Changing an antibody against PhoB, residue by residue

The target was PhoB, an OmpR-family phosphate regulon response regulator from the Patescibacteria group.

Target sequence: MTDTRFILVAEDDPVLKNLLGHTFAGKYQTLYASNGQEALDLFEANKPAAVLLDLMMPGVDGFAVIEGIRKRTDEYKGVPIIVVSNLGQQKDIDRAKTLGANEYLVKAEVSVEEIVAKIESVLQGTTPAV

Starting antibody Fv, with heavy (HC) and light (LC) chains each numbered sequentially: VH: EVKLEESGGGLVQPGGSMKLSCAASGFIFKYSEMDWVRQSPEKGLEWVAEIETKGLGYAIHYAESVKGRFTVSRDDSKSSVYLQMNSLRAEDTGIYYCSGPQGNYWGQGTLVTVSA VL: QVVLTQSPGIMSASPGEKVTITCSASSSIYAVYWFQQKPGTSPKLWIYSTSNLASGVPARFRGSGSGTSYSLTISRMEAEDAATYYCQQRGFDYSTFGGGTKLEIK

Folding the sequences together gives this model.
Amino acid sequence: MTDTRFILVAEDDPVLKNLLGHTFAGKYQTLYASNGQEALDLFEANKPAAVLLDLMMPGVDGFAVIEGIRKRTDEYKGVPIIVVSNLGQQKDIDRAKTLGANEYLVKAEVSVEEIVAKIESVLQGTTPAV
Amino acid sequence: EVKLEESGGGLVQPGGSMKLSCAASGFIFKYSEMDWVRQSPEKGLEWVAEIETKGLGYAIHYAESVKGRFTVSRDDSKSSVYLQMNSLRAEDTGIYYCSGPQGNYWGQGTLVTVSA
Amino acid sequence: QVVLTQSPGIMSASPGEKVTITCSASSSIYAVYWFQQKPGTSPKLWIYSTSNLASGVPARFRGSGSGTSYSLTISRMEAEDAATYYCQQRGFDYSTFGGGTKLEIK
């Protein structure tokens, strides 16, 4: 089947966006946001199956994106949110998880391959193999 | 365009009280952690207080130098954060900024002068 | 409570000169944040979490460090870089700033 599920990638770093775009080409349809307001707008318009999210973005930051998604009143409030961020302090990790992030990856501690593997794991978790 | 605008500063005598306001626009205020930071020539920048979002229980923390004298609050319906300052001292003199989230945005500041 | 000590307090640099400003912590911290402030204006976030440039910050700026020793470096000084720079640490339930470094253009 041609699966039209979207992955929303809210990331300001053009190098990382380019790498993820190449990696997912032909597998998933990706939506790219360069700031938190754009991320929320794309979320509302497209209802993605997963969100990859940087915390430090211009305008609306990533913490606000998490809280905004989790305060929805529809079924999309439960979308998987994976944080990938240069903020590695335990207080930042705890804050994101308390607000509702499912996973937290510190950029300095992970590779692009590990990020991709986490996204794929989350997508399989939201759509049973049967 | 993000905008933070502090108001309510002025001249006050030692022991007096003053309430500062900060009106926010251009970002989602209700989901943003907010801080008060003050500045004086003697001490430079000095963190005063933080207030969290509803998602974090509106948690509040104060600098030791102001604890028990200052009260921070927020009104998400008005996109505003407030600082009630009581028992003011000369060392509280400075420019007061609201800032957030994570230091991304700062207002223009409002001057508080505590002098006899 | 962590105390941040910035050095030098004031310095001058000629255009094109490499500039290094230091921020020392009284005990080990995870990261520092750097702010730039020009006279008559509010501080601006310049570098976050030690080494990450805030949006719009020129590539000639670099942040580095770990533990108790952190620095902000400008590879080639420009006139627009003249400002006061503050470092900050963000603790669990409090935050502290360094005393500032005033950088002037010769």
């Amino acid at each position: 089947m041609t699966d039209t599920r979207f992955i929303l990638v809210a990331e300001d770093d053009p190098v990382l966006k380019n790498l993820l775009g190449h990696t997912f080409a032909g597998k998933y349809q990706t939506l790219y946001a360069s700031n938190g307001q754009e991320a929320l707008d794309l979320f509302e318009a497209n209802k993605p199956a997963a969100v990859l999210l940087d915390l430090m973005m211009p305008g609306v930051d990533g913490f606000a994106v998490i809280e905004g998604i989790r305060k929805r009143t529809d079924e999309y409030k439960g979308v998987p949110i994976i944080v990938v961020s240069n903020l590695g302090q335990q207080k930042d990790i705890d804050r994101a998880k308390t607000l509702g992030a499912n996973e937290y990856l510190v950029k300095a501690e992970v590779s692009v391959e590990e990020i991709v593997a986490k996204i794929e794991s989350v997508l399989q978790g939201t759509t049973p193999a049967v | 365009e993000v905008k933070l605008e502090e108001s309510g500063g002025g001249l006050v005598q030692p022991g007096g009280s003053m309430k500062l306001s900060c009106a926010a626009s251009g970002f989602i205020f209700k989901y943003s952690e907010m801080d008060w930071v003050r500045q004086s020539p003697e001490k430079g920048l000095e963190w005063v207080a933080e207030i969290e979002t509803k998602g974090l229980g509106y948690a509040i923390h104060y600098a030791e130098s102001v604890k028990g004298r200052f009260t921070v609050s927020r009104d998400d319906s008005k996109s505003s954060v407030y600082l009630q300052m009581n028992s003011l001292r000369a060392e509280d003199t400075g420019i007061y900024y609201c800032s957030g989230p994570q230091g991304n945005y700062w207002g223009q500041g409002t001057l508080v002068t505590v002098s006899a | 409570q962590v105390v941040l000590t910035q050095s030098p307090g004031i310095m001058s640099a000629s255009p094109g000169e490499k500039v290094t400003i230091t921020c020392s912590a009284s005990s080990s911290i995870y990261a520092v944040y750097w702010f730039q402030q020009k006279p008559g204006t509010s501080p601006k976030l310049w570098i976050y979490s030690t080494s990450n440039l805030a949006s719009g910050v020129p590539a000639r700026f670099r942040g580095s460090g770990s533990g108790t020793s952190y620095s902000l470096t400008i590879s080639r000084m420009e006139a627009e870089d003249a400002a006061t720079y503050y470092c900050q640490q963000r603790g669990f339930d409090y935050s502290t700033f360094g005393g500032g470094t005033k950088l002037e253009i010769k």

All structures and binding effects here were predicted from modelled interfaces, not measured.

The first mutant combined LC Y30W and LC G91A, and its predicted affinity was far lower than that of the parent, the best design so far. LC Y30 had rested against target G88 and Q89, hydrogen bonding to the G88 backbone, while the LC G91 backbone bonded to target K91. The mutant gave no reliable binding pose. Either the bulkier ring or the loss of glycine's flexibility could have been responsible.

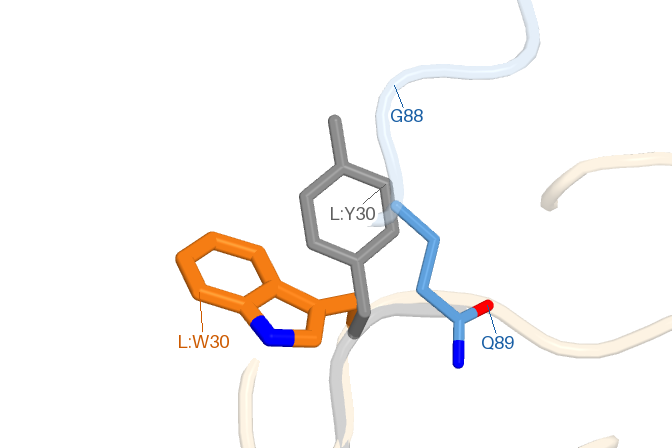
LC Y30W overlaid on the parent's pose near target G88 and Q89, with the old side chain gray, the new one orange and target residues blue. Each close-up shows one of several predicted models, with close polar atoms joined by dashes; the discussion ignores those that don't recur across predictions.

HC N104F was predicted to destabilize the complex severely. The asparagine had only grazed target M56, and with phenylalanine the antibody could not be placed with confidence. So faint an original contact did not explain the loss.

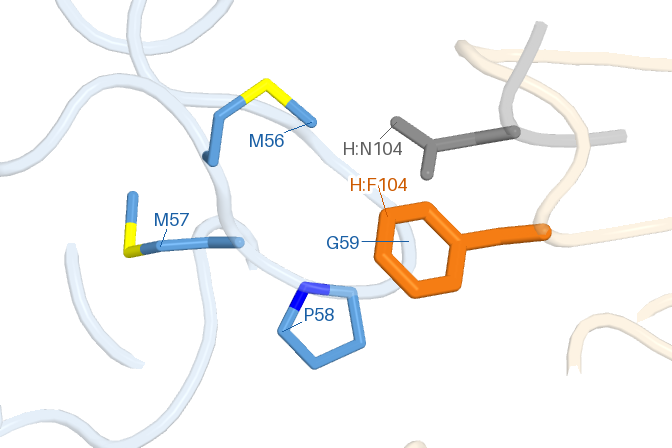
HC N104F beside target M56, M57, P58 and G59.

With LC Y30H and LC Y48G, predicted affinity fell sharply, again without a dependable pose. Histidine may have been too short to reproduce tyrosine's bond to target G88. Glycine removed a framework ring that had covered the hydrophobic target residues M56 and L87. The two effects could not be separated.

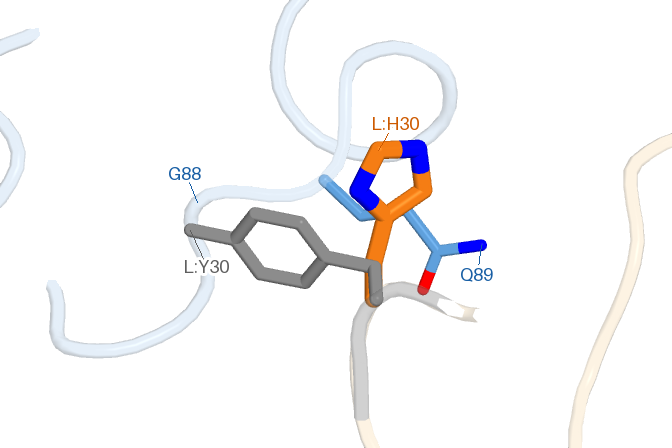
LC Y30H overlaid on the parent's pose near target G88 and Q89.

LC Y30E with LC Y48F was predicted to stabilize the complex greatly, and this mutant became the parent. LC E30 kept the contact with target Q89 but hydrogen bonded to the backbone of Q90 instead of G88. Q90 lies at the start of a helix, where exposed backbone NH groups often suit a carboxylate. LC F48 still covered target M56 and L87. Elsewhere, LC A31 met target Q89, LC R90 came near the similarly charged target K91, and HC Y105 stopped packing against target G59.

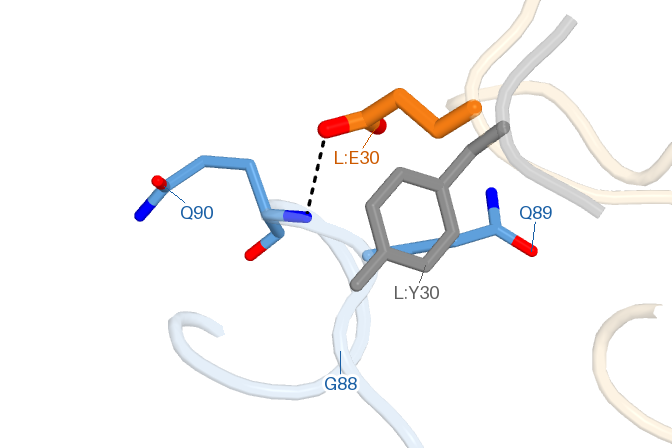
LC Y30E with target G88, Q89 and Q90.

Predicted affinity was higher with LC F48Y and LC F92W, and both were carried forward. The restored tyrosine touched target M56 and L87 just as phenylalanine had. LC F92 had hardly reached target K91, whereas tryptophan lay against Q90, K91 and D94 on the helix. That broader coverage was the likelier source of the gain, although the tryptophan was never tested alone.

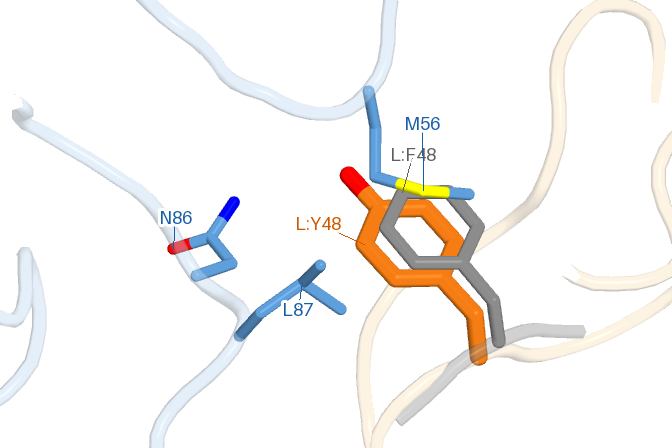
LC F48Y among target M56, N86 and L87.

HC G55A left predicted affinity essentially unchanged, and the parent was kept. The glycine backbone in CDR-H2 had hydrogen bonded to target E67, while alanine packed against that residue instead. The trade appeared to be roughly even.

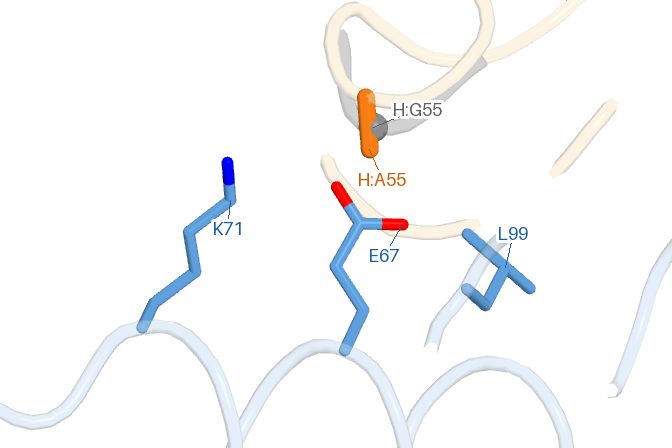
HC G55A near target E67, K71 and L99.

HC Y31F was predicted to destabilize the complex. Both rings lay across target A64, E67, G68 and K71, so the contacts did not account for the difference. Tyrosine's hydroxyl may have suited the charged edge of this helical patch, but no specific hydrogen bond was identified.

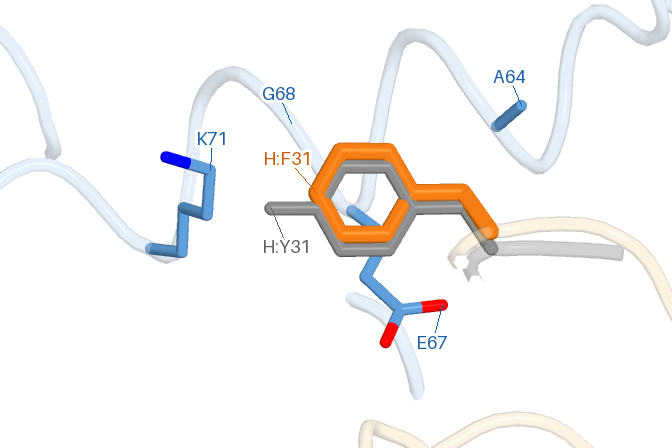
HC Y31F against target A64, E67, G68 and K71.

Pairing HC Q102S with LC Y48T gave a much lower predicted affinity and no trustworthy pose. HC Q102 had reached from CDR-H3 to target M56 and F63, and LC Y48 had covered M56 and L87. Shortening both side chains probably left this hydrophobic surface poorly covered, though neither could be blamed individually.

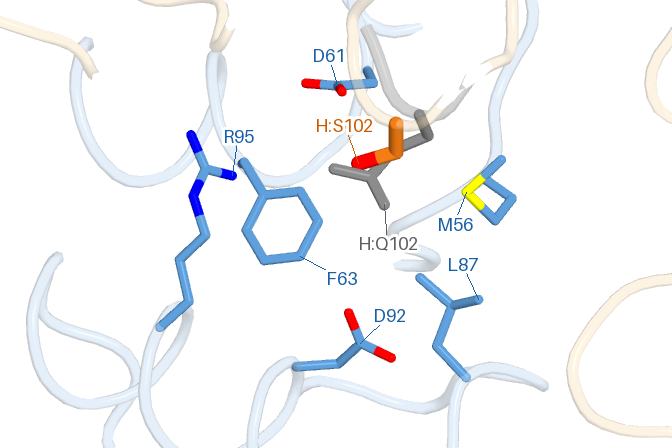
HC Q102S with target M56, D61, F63, L87, D92 and R95.

HC K54E was predicted to stabilize the complex and joined the parent. The lysine had made only a marginal contact with target E67, while glutamate formed a salt bridge with target K71, one helical turn away. As the sole change, it earned the credit, most plausibly by replacing a positive charge near K71 with a complementary one.

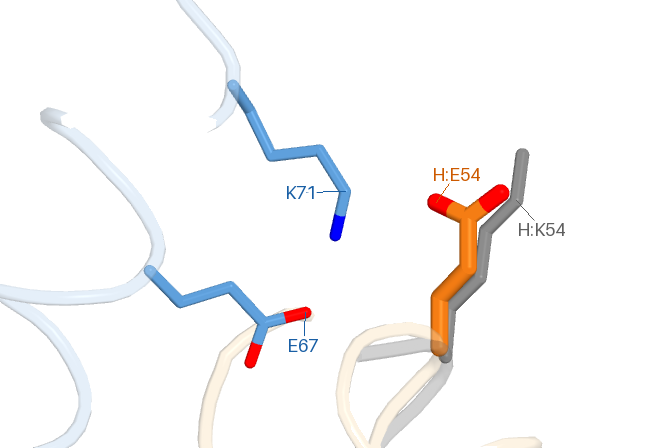
HC K54E beside target E67 and K71.

For HC Y31L with HC T53S, predicted affinity was lower. Leucine retained target A64, E67 and G68 but no longer reached K71, while serine preserved threonine's hydrogen bond to E67. New contacts from HC F27 to target G59 and from the LC G91 backbone to target K91 did not compensate. The phenylalanine result made HC position 31 the likelier culprit, but serine may have contributed.

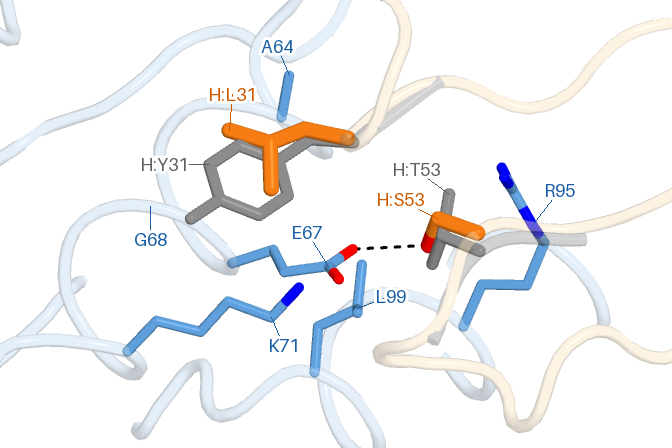
HC Y31L and T53S with target A64, E67, G68, K71, R95 and L99.

The reversion LC E30Y lowered predicted affinity. Tyrosine recovered its contacts with target G88 and Q89, and the bond from LC G91 to target K91 returned. However, the bond to the target Q90 backbone disappeared, as did the packing of LC A31 on target Q89 and LC S49 on target L87. This single change showed that glutamate itself was preferred, perhaps partly because it let neighboring residues settle closer.

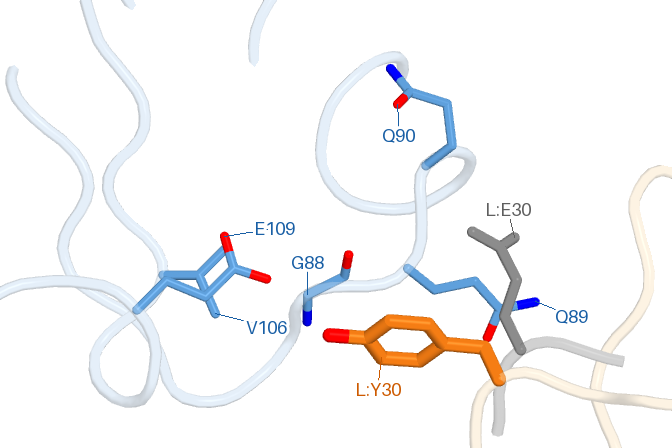
LC E30Y with target G88, Q89, Q90, V106 and E109.

LC N52S was about neutral for predicted affinity, so the parent stayed. Like asparagine, serine touched target N86 and hydrogen bonded to it, suggesting that either small polar side chain could serve in this part of CDR-L2. LC R90 also sat close to the positive charge of target K91.

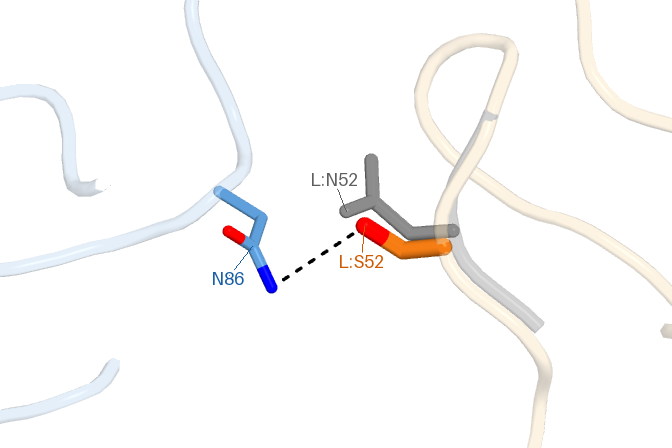
LC N52S next to target N86.

Together, LC E30P and LC A31P were predicted to destabilize the complex. LC P30 still touched target Q89 but had no carboxylate to bond with the Q90 backbone, and LC P31 nearly lost contact with Q89. LC S49 no longer packed against target L87, while LC R90 approached target K91 and the LC G91 backbone bonded to it. The missing Q90 bond echoed the tyrosine reversion, though consecutive prolines may also have constrained CDR-L1.

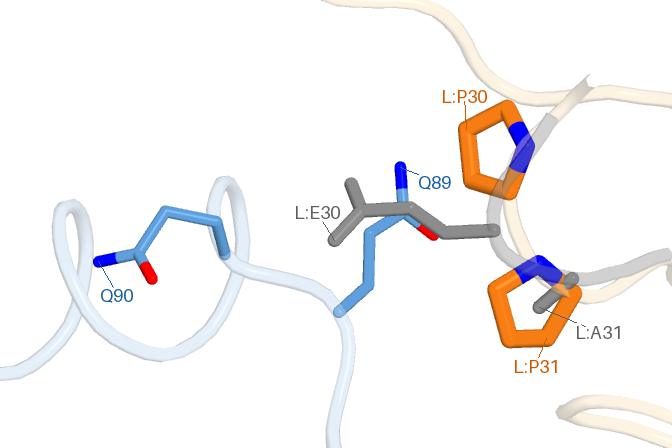
LC E30P and A31P beside target Q89 and Q90.

HC E33I with HC N104F had lower predicted affinity. Where the old side chains had scarcely met the target, isoleucine packed against R95 and phenylalanine against M56, M57 and P58. HC E50 also gained a salt bridge with target R95, and HC Q102 touched target D61, but HC E54 came near the negative charge of target E67. That repulsion, or the loss of an acidic residue near R95, may have outweighed the added packing. HC N104F had now appeared in two losing mutants, so it may also have carried a cost of its own.

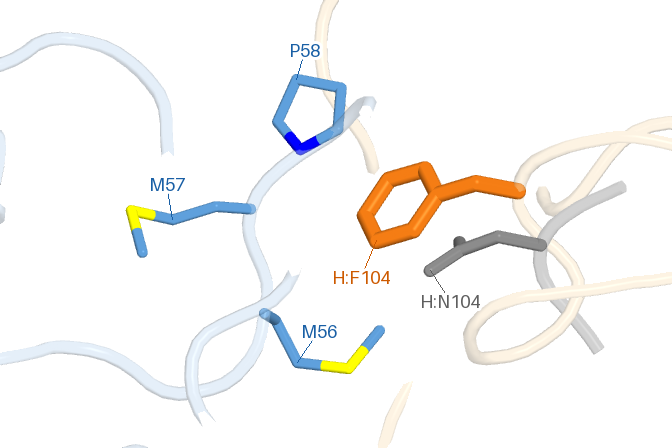
HC N104F against target M56, M57 and P58.

The best design overall was the parent established by HC K54E, which also carried LC Y30E and LC F92W, with LC Y48 restored. It had a confidently modelled interface and a far higher predicted affinity than the starting antibody.

Final sequence: VH: EVKLEESGGGLVQPGGSMKLSCAASGFIFKYSEMDWVRQSPEKGLEWVAEIETEGLGYAIHYAESVKGRFTVSRDDSKSSVYLQMNSLRAEDTGIYYCSGPQGNYWGQGTLVTVSA VL: QVVLTQSPGIMSASPGEKVTITCSASSSIEAVYWFQQKPGTSPKLWIYSTSNLASGVPARFRGSGSGTSYSLTISRMEAEDAATYYCQQRGWDYSTFGGGTKLEIK

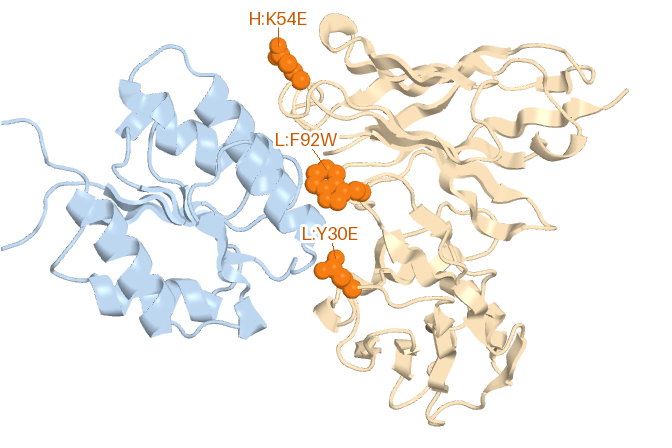
The final complex, with the target pale blue, the antibody pale orange and side chains that differ from the start as orange spheres.

Against this target, the predictions favored well-placed acidic side chains: LC E30 at the backbone of target Q90, and HC E54 opposite target K71. HC E52 paired with target R95, next to the hydrophobic contact of HC L56 with R95, T98 and L99, though neither was varied. The favored design also used aromatic side chains, with tyrosine at HC 31 across the helix from target A64 to K71, a ring at LC 48 over target M56 and L87, and tryptophan at LC 92 against target K91 and D94. Small polar residues sufficed at LC 52, and glycine or alanine at HC 55.

The predictions argued against replacing LC E30 or HC Y31 and against phenylalanine at HC 104. Shrinking LC Y48 or HC Q102 and putting prolines in CDR-L1 also looked unfavorable, although those changes were only tried in pairs. Extra contacts alone did not guarantee a higher predicted affinity.